The target is bacterial ferrous iron transport protein A: MVSRMIGRGNMKRPNILWELKEKSQAIIEDLGEKIPAKFQLRLGELGLLKSQPITCLKKTPFNGPILYQVGDGVISLAREVAENIYITRKKNG

The starting binder is an antibody Fv: VH: EVKLVESEGGLVQPGSSMKFSCTASGFTFSKYMMAWVRQVPGKGLEWVANILIDESNTDYLDSLKSRFIISRDNAKNILYLQMSSLKSEDTATYYCARDFELFVLRYWGQGTTLTVSS VL: DIVMTQSQKFMSTSVGDRVSVTCKASQNVFSGLAWYQQKPGQSPKALIYSASIRFSGVPDRFTGSGSGTDFTLTINNVQSEDLAYFCQQIWGEQPTFGGGTKLEIK

Co-folded model of the target and the binder:
Amino acid sequence: MVSRMIGRGNMKRPNILWELKEKSQAIIEDLGEKIPAKFQLRLGELGLLKSQPITCLKKTPFNGPILYQVGDGVISLAREVAENIYITRKKNG
Amino acid sequence: EVKLVESEGGLVQPGSSMKFSCTASGFTFSKYMMAWVRQVPGKGLEWVANILIDESNTDYLDSLKSRFIISRDNAKNILYLQMSSLKSEDTATYYCARDFELFVLRYWGQGTTLTVSS
Amino acid sequence: DIVMTQSQKFMSTSVGDRVSVTCKASQNVFSGLAWYQQKPGQSPKALIYSASIRFSGVPDRFTGSGSGTDFTLTINNVQSEDLAYFCQQIWGEQPTFGGGTKLEIK
């Protein structure tokens, strides 16, 4: 689905973490520039780094925060964060 | 159990320096962001400073940046707050706290009181 | 700098009542809001993060709601203690707290 094209020409739309289905796993590609630098640093410390696996554990009602497994930890991410985290899906998964 | 214990507070004169320490136990200290938050008597809470697991990665309330230094000793499980050029408005109870994940403080020490008075 | 406003400094209530504590942010903080409880002479206790998710061990009589700039902590079955409640946003350059709301039990 084409979501939008804003000031970047005809770039391909990346898969975003917010749309990862429950119980599915993906690989983190990048943290979007809309995420403040302090958050990018802290997210990196929590394991949200390029090439790291991430699993969607549980979505909360009414587009509430989603729980993700990263490494040995579980982290809660609001839509505004998770929609700016770019992923690739695991091929054989 | 997670436990955070601040060093003893005190009464000091304006212009003095003081250093608080906070001893941590019950968790892997070096894996967590730590913070100092203060509470002025009769007022709300104020975020003083935080330090990431990368010890060089610090942030401060803008008005305190030139006078306060947060640091940590990951080998000893101790968080520090060095305060200099103290003013009467620095009078507060200071809490050591551990981040839950994204700047929300799940565990707090009992607090330690600094009084700056002439 | 994001200012968090709790317009009611004091609220009178009775044991068993339902009360709503409000918090307004000067800018959009999305769902990046936490609620803390503080008993007299004690340190704050975290109740809710991400606007609506309770920390483990927090009773379900505490319910957080809202997003953007307007947030509410709903407390059902108010207990018999004088307690203060603070909101905190996470999105600004530095986290900031509301001024607090103290329940006065009559």
């Amino acid at each position: 689905m084409v979501s939008r094209m804003i000031g970047r020409g005809n770039m391909k739309r990346p898969n975003i973490l917010w749309e990862l289905k429950e119980k599915s796993q993906a690989i983190i590609e990048d943290l979007g520039e809309k995420i403040p630098a302090k958050f990018q640093l802290r997210l990196g410390e929590l394991g949200l780094l390029k090439s790291q696996p991430i699993t969607c554990l549980k979505k909360t009602p009414f587009n509430g925060p989603i729980l993700y497994q990263v490494g040995d930890g579980v982290i809660s991410l609001a839509r505004e964060v998770a929609e700016n985290i770019y992923i690739t899906r695991k091929k054989n998964g | 159990e997670v436990k955070l214990v601040e060093s003893e507070g005190g009464l000091v004169q304006p212009g003095s320096s003081m250093k608080f320490s906070c001893t941590a136990s019950g968790f892997t200290f070096s894996k967590y962001m730590m913070a100092w938050v203060r509470q002025v008597p009769g007022k709300g809470l104020e975020w003083v400073a935080n330090i990431l697991i990368d010890e060089s990665n610090t942030d401060y309330l803008d008005s305190l940046k030139s006078r306060f230094i947060i640091s940590r000793d990951n080998a000893k499980n101790i968080l520090y707050l060095q305060m200099s050029s103290l003013k009467s408005e620095d009078t507060a109870t200071y809490y050591c706290a551990r981040d839950f994940e994204l700047f929300v403080l799940r565990y707090w020490g009992q607090g330690t009181t600094l009084t700056v008075s002439s | 700098d994001i200012v968090m406003t709790q317009s009611q400094k004091f609220m009178s209530t009775s044991v068993g009542d339902r009360v709503s504590v409000t918090c307004k942010a000067s800018q959009n903080v999305f769902s990046g809001l936490a609620w803390y409880q503080q008993k007299p002479g004690q340190s704050p206790k975290a109740l809710i993060y991400s606007a609506s998710i309770r920390f483990s061990g927090v009773p379900d009589r505490f319910t957080g709601s809202g997003s953007g700039t307007d947030f509410t902590l709903t407390i059902n079955n108010v207990q018999s203690e004088d307690l203060a409640y603070f909101c905190q946003q996470i999105w600004g350059e530095q986290p900031t707290f509301g001024g607090g709301t103290k329940l006065e039990i009559k």

Binder residues are marked VH or VL and numbered sequentially along each chain; unmarked residues are the target's. The site spans a helix bearing K38, F39, L41, R42, L43 and E45, the preceding P36, strand residues P65 and V74 to L77, and a second helix bearing E80 and V81. All structures and outcomes here come from computation, not measurement.

## Step 1: VL 91 and 92

How does binding shift, if at all, with VL W91D+G92I? It is predicted to shift sharply downward. VL W91 lies against P36, F39 and V81, and the VL G92 backbone hydrogen-bonds to K38. With both replaced, the binder cannot be placed reliably, and neither substitution can be singled out.

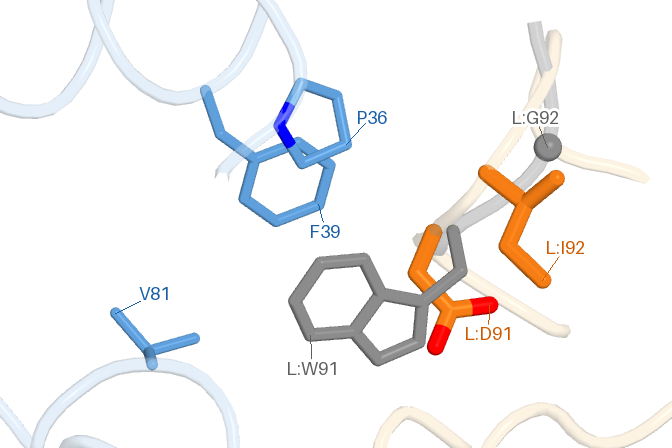
VL W91D+G92I near P36, F39 and V81, overlaid on the earlier pose, with old side chains gray, new ones orange and target residues blue. In every panel, a dashed line is a polar contact in that particular model; the text goes by what most predictions agree on, which may be fewer bonds.

## Step 2: VL 49

Any binding penalty from VL Y49T? Essentially none is predicted, and no bonus either. This framework tyrosine only grazes S76 and threonine makes no lasting contact, so there seems little to lose. The running best stands.

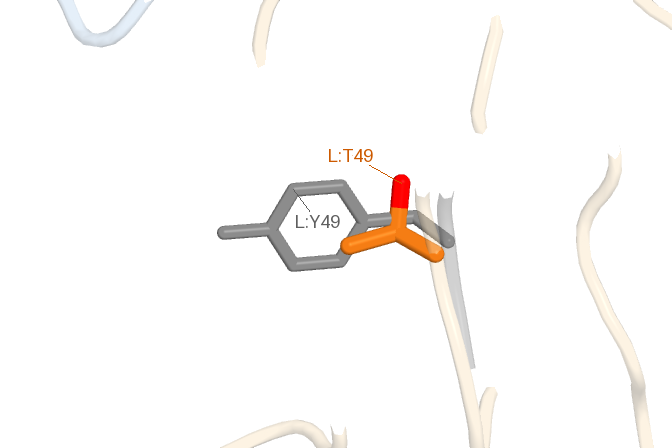
VL Y49T, with the old binder overlaid on the new pose and no target residue close enough to draw.

## Step 3: VH 53 and 101

Is VH I53F+E101M expected to keep, gain or lose binding? It is likely to lose binding. VH F53 preserves the E45 contacts. VH M101 still touches I75 and S76, but the hydrogen bonds to R42 and S76 disappear, a plausible cause that this pair cannot isolate.

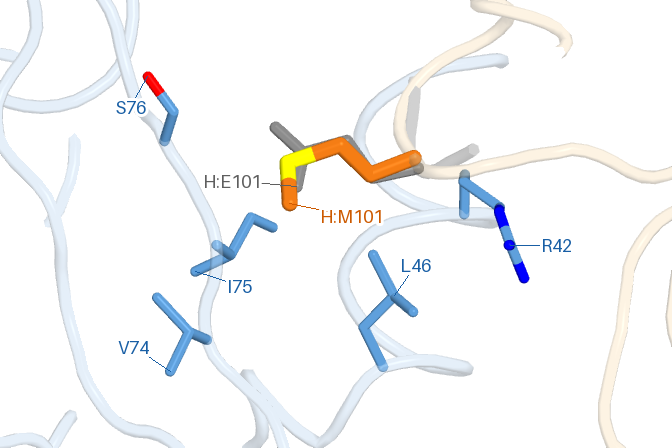
VH E101M beside R42, I75 and S76.

## Step 4: VL 92

What consequence does VL G92L have? Predicted binding becomes far weaker, and no dependable complex emerges. Glycine permits backbone shapes that other residues resist, so leucine may distort the loop that hydrogen-bonds to K38.

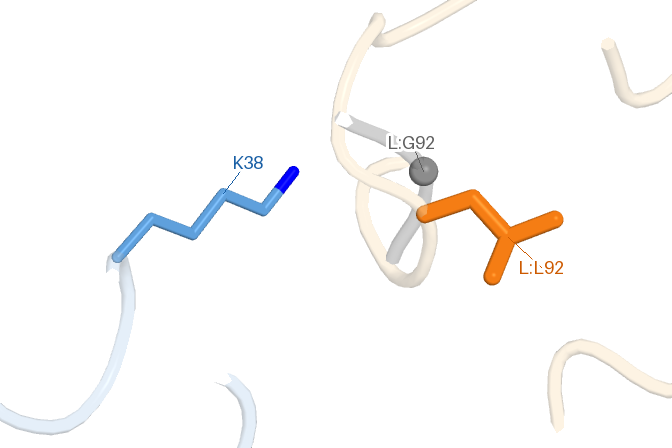
VL G92L beside K38.

## Step 5: VH 52 and VL 52

What's the verdict on VH L52D + VL S52T? Unfavorable: much weaker predicted binding, with no settled pose. VH L52 rests against L41 and E45, whereas VL S52 has no stable contact. Placing aspartate beside the negative E45 is the likelier problem.

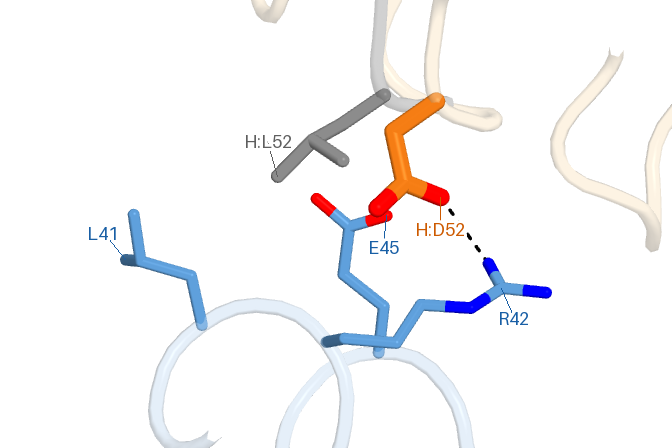
VH L52D beside L41, R42 and E45.

## Step 6: VH 52 and VL 31

Would VH L52V + VL S31K leave binding unaffected? No, modelled binding drops steeply and the placement becomes uncertain. Valine may be too short to cover L41 and E45, or lysine may fit poorly where VL S31 skims A78 and E80.

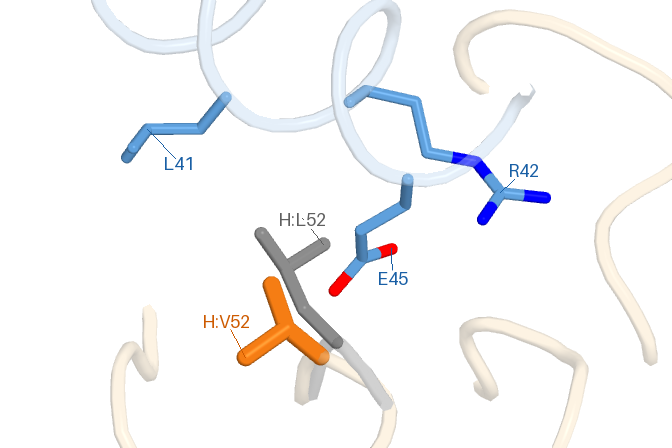
VH L52V near L41, R42 and E45, overlaid on the earlier pose.

## Step 7: VL 30 and 31

Does binding shift with VL F30Q+S31Y? In the prediction, it hardly moves. VL Q30 keeps the E80 contact and hydrogen-bonds to its backbone, VL Y31 reaches P65, and VH L102 picks up I75. Extra contacts need not mean a better design, and the pair is not kept.

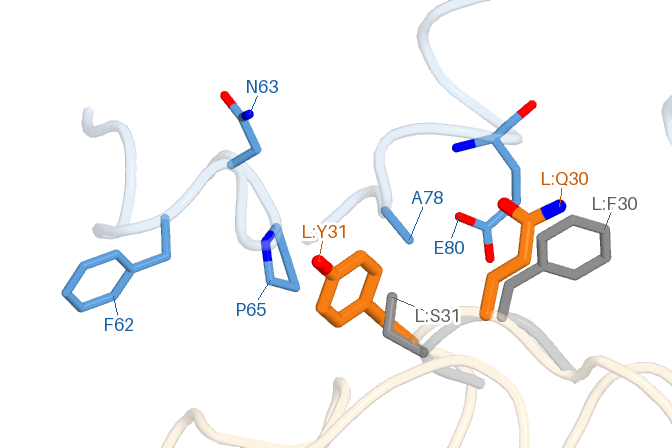
VL F30Q+S31Y near P65, A78 and E80.

## Step 8: VH 102

Is there a penalty for VH L102Y? Yes, a heavy predicted one, with no reliable pose. Leucine nestles among F39, R42 and L43, in a space probably too tight for tyrosine's ring and hydroxyl.

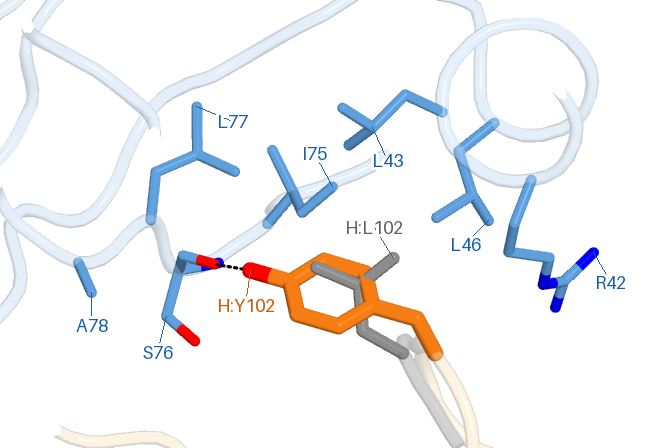
VH L102Y among R42, L43, I75 and L77.

## Step 9: VH 103

Should VH F103L keep, gain or lose binding? It is expected to lose a great deal, and the complex becomes ill-defined. Phenylalanine lies against K38 and F39. Since leucine is also hydrophobic, the ring's size or flat face appears to matter.

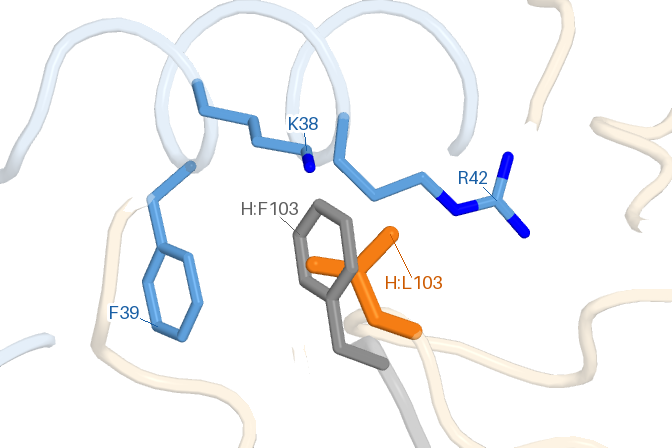
VH F103L beside K38, F39 and R42.

## Step 10: VH 101

What does VH E101Q do to binding? Predicted binding becomes stronger, making this the running best. Glutamine retains the R42 and S76 hydrogen bonds and the I75 contact, and adds a bond to the V74 backbone. Its amide both donates and accepts hydrogen bonds, which probably suits this strand better than glutamate or methionine does.

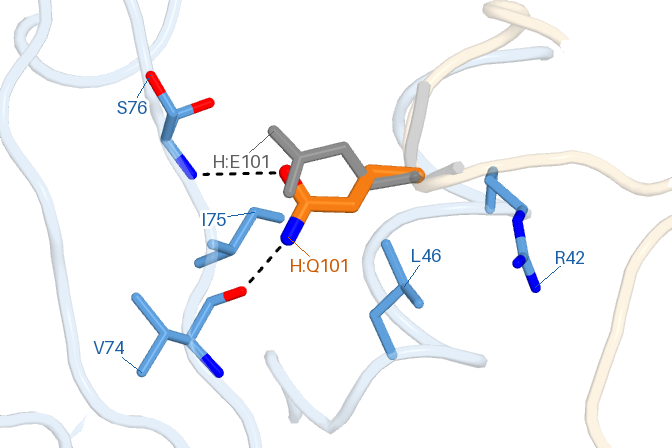
VH E101Q beside R42, V74, I75 and S76.

## Step 11: VH 32 and 102

What's the verdict on VH Y32K+L102R? Very unfavorable: computed binding is far weaker, with no trustworthy placement. VH Y32 brushes R42, while VH L102 sits against R42 and L43. Either new positive charge could be repelled by R42, and arginine may also be too large.

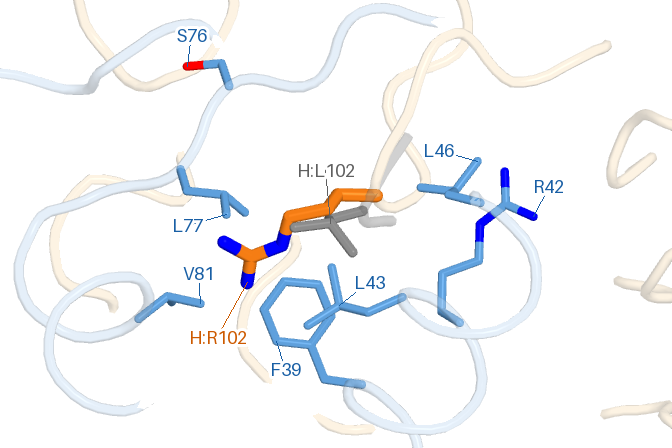
VH L102R among F39, R42 and L43.

## Step 12: VL 53 and 95

Is binding unaffected by VL I53V+P95W? No, it is predicted to rise, and both substitutions join the running best. VL V53 keeps the P65 contact, and VL W95 presses against K38, which proline only grazes. K38 trades backbone hydrogen bonds from VL I90 and VL G92 for one from VL E93 and a salt bridge with VH D59. VH Q101 loses its R42 bond. Neither substitution can take sole credit.

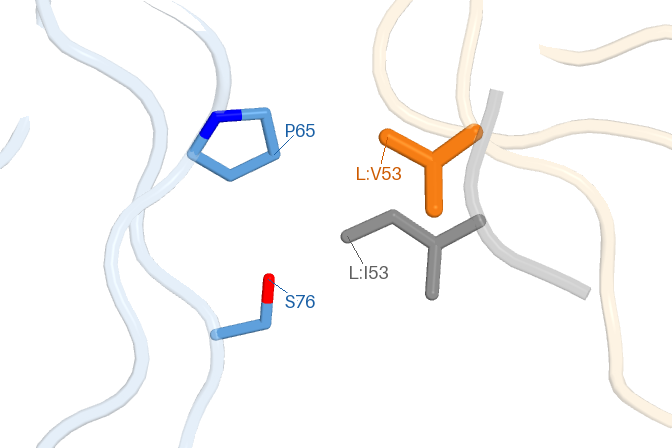
VL I53V beside P65 and S76.

## Step 13: VL 30

Which way, if any, does VL F30L shift binding? The prediction shifts downward. Leucine still touches E80, but the VL G32 backbone loses its hydrogen bond to that residue, suggesting an indirect effect on how the loop sits.

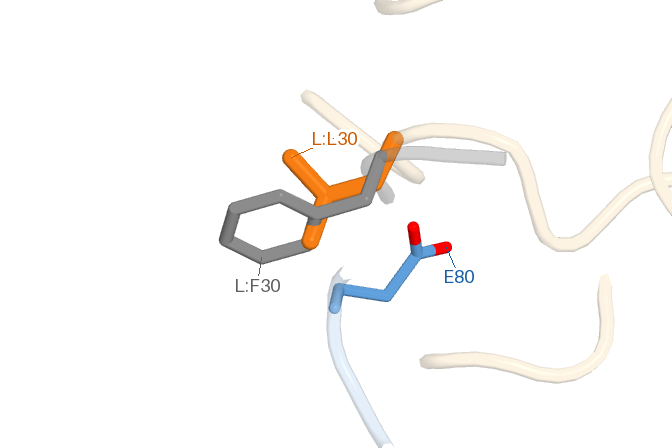
VL F30L beside E80.

## Step 14: VH 33 and VL 90

Any penalty from VH M33F + VL I90F? Yes, a large one is predicted, and no convincing pose remains. VH M33 leans on R42 and VL I90 on F39. A rigid ring may crowd either position.

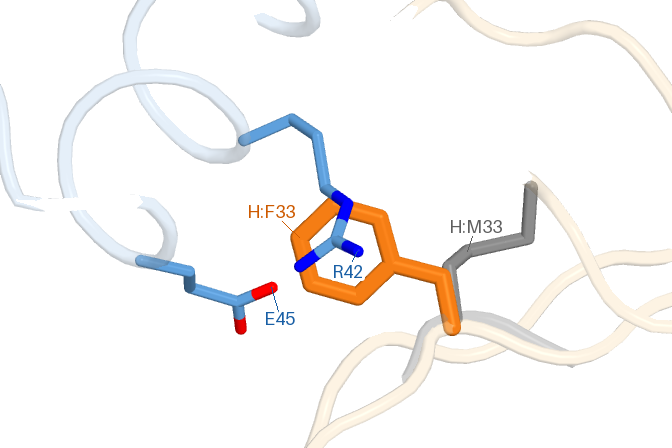
VH M33F near R42 and E45, overlaid on the earlier pose.

## Step 15: VL 31 and 50

Is VL S31L+S50T expected to keep, gain or lose binding? It is likely to lose heavily. In the running best, VL S31 hydrogen-bonds to E80 through both backbone and side chain. Leucine touches A78 instead, and the VL G32 bond to E80 also goes. VL T50 preserves the P65 contact, so the lost bonds are the likelier cause.

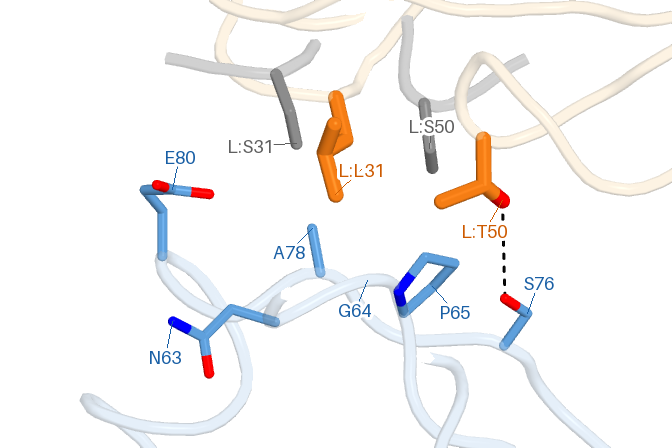
VL S31L+S50T near P65, A78 and E80.

## Step 16: VH 59 and VL 30

What follows from VH D59E + VL F30L? Modelled binding becomes weaker. VH E59 touches K38 without the salt bridge, and VL G32 again loses its E80 bond, although VL Y49 gains one to S76. VL F30L is unfavorable alone, so the effect of VH D59E is unclear.

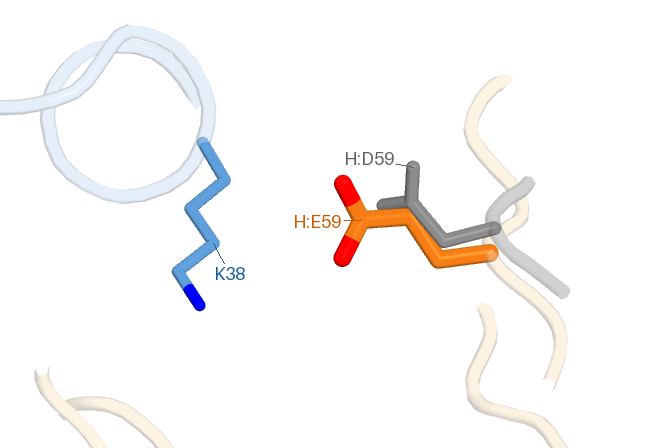
VH D59E beside K38.

## Step 17: VL 32 and 95

What's the verdict on VL G32S+W95P? Favorable: stronger predicted binding and a new running best. VL S32 keeps the backbone bond to E80 and adds one through its hydroxyl. With proline restored, K38 leaves VH D59 and VL E93 and returns to the VL I90 and VL G92 backbones. The added E80 bond may explain the gain, but serine is not tested alone.

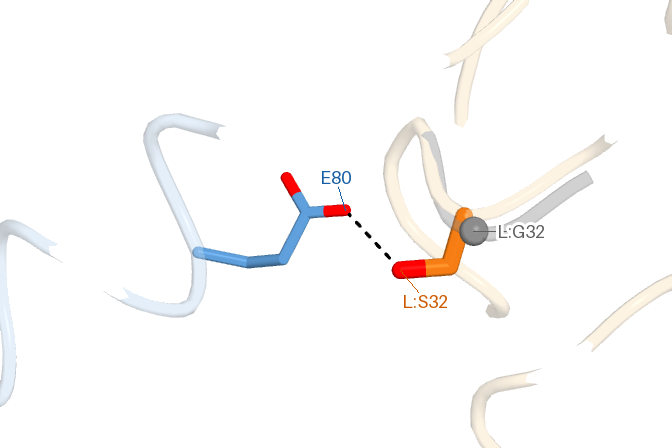
VL G32S beside E80.

## Step 18: VH 103 and VL 91

Is it true that VH F103N + VL W91Y leaves binding unaffected? No, predicted binding drops greatly and the pose is unresolved. Both original rings touch F39, with VH F103 also meeting K38 and VL W91 meeting P36 and E80. Smaller, more polar replacements probably cover this patch poorly.

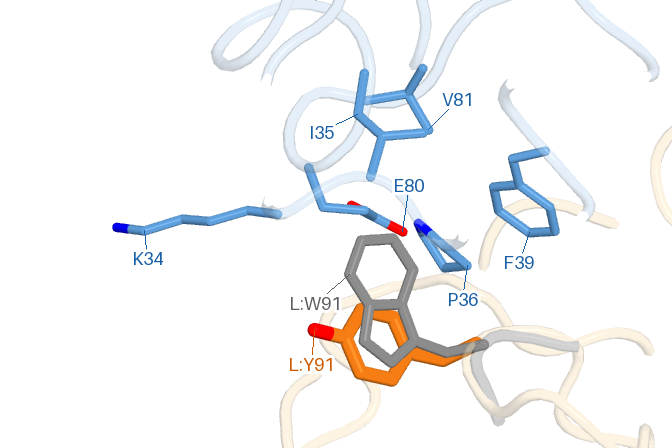
VL W91Y near P36, F39 and E80, overlaid on the earlier pose.

## The resulting design

The overall best carries VH E101Q + VL G32S + VL I53V and is predicted to bind far better than the start, with a confidently modelled interface.

Its sequence is: VH: EVKLVESEGGLVQPGSSMKFSCTASGFTFSKYMMAWVRQVPGKGLEWVANILIDESNTDYLDSLKSRFIISRDNAKNILYLQMSSLKSEDTATYYCARDFQLFVLRYWGQGTTLTVSS VL: DIVMTQSQKFMSTSVGDRVSVTCKASQNVFSSLAWYQQKPGQSPKALIYSASVRFSGVPDRFTGSGSGTDFTLTINNVQSEDLAYFCQQIWGEQPTFGGGTKLEIK

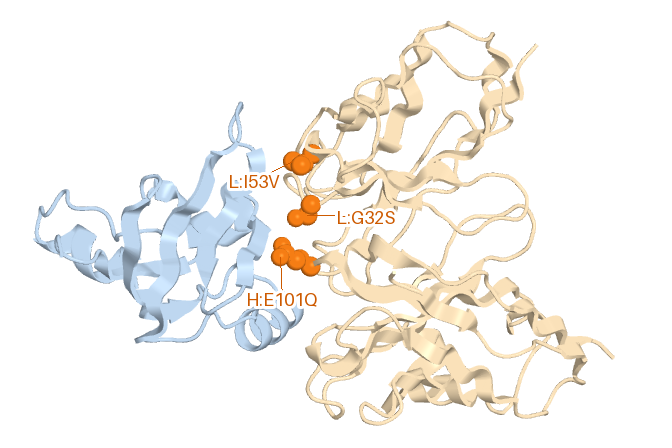
The final complex, with the target pale blue, the binder pale orange and side chains that differ from the start as orange spheres.

## What this target wants

The predictions favor a closely fitted hydrophobic center: aromatic VH F103 and VL W91 around F39, leucine at VH 102 against F39, R42 and L43, and leucine at VH 52 against L41 and E45. VH M33 and VL I90 add packing. VH D99 forms a salt bridge with R42, though its importance is untested.

Around that center, they favor neutral hydrogen-bonding groups: glutamine at VH 101 for the V74 and S76 backbone, and serines at VL 31 and VL 32 for E80. Binder backbone holds K38 through VL I90 and VL G92, and E45 through VH I53 and VH D54, while a compact hydrophobic residue at VL 53 meets P65.

They disfavor bulk at VL 92 or VH 102, removing the VH 103 ring, and leucine at VL 30. Paired substitutions also suggest avoiding negative charge beside E45, positive charge beside R42, and changes that break the hydrogen bonds to E80.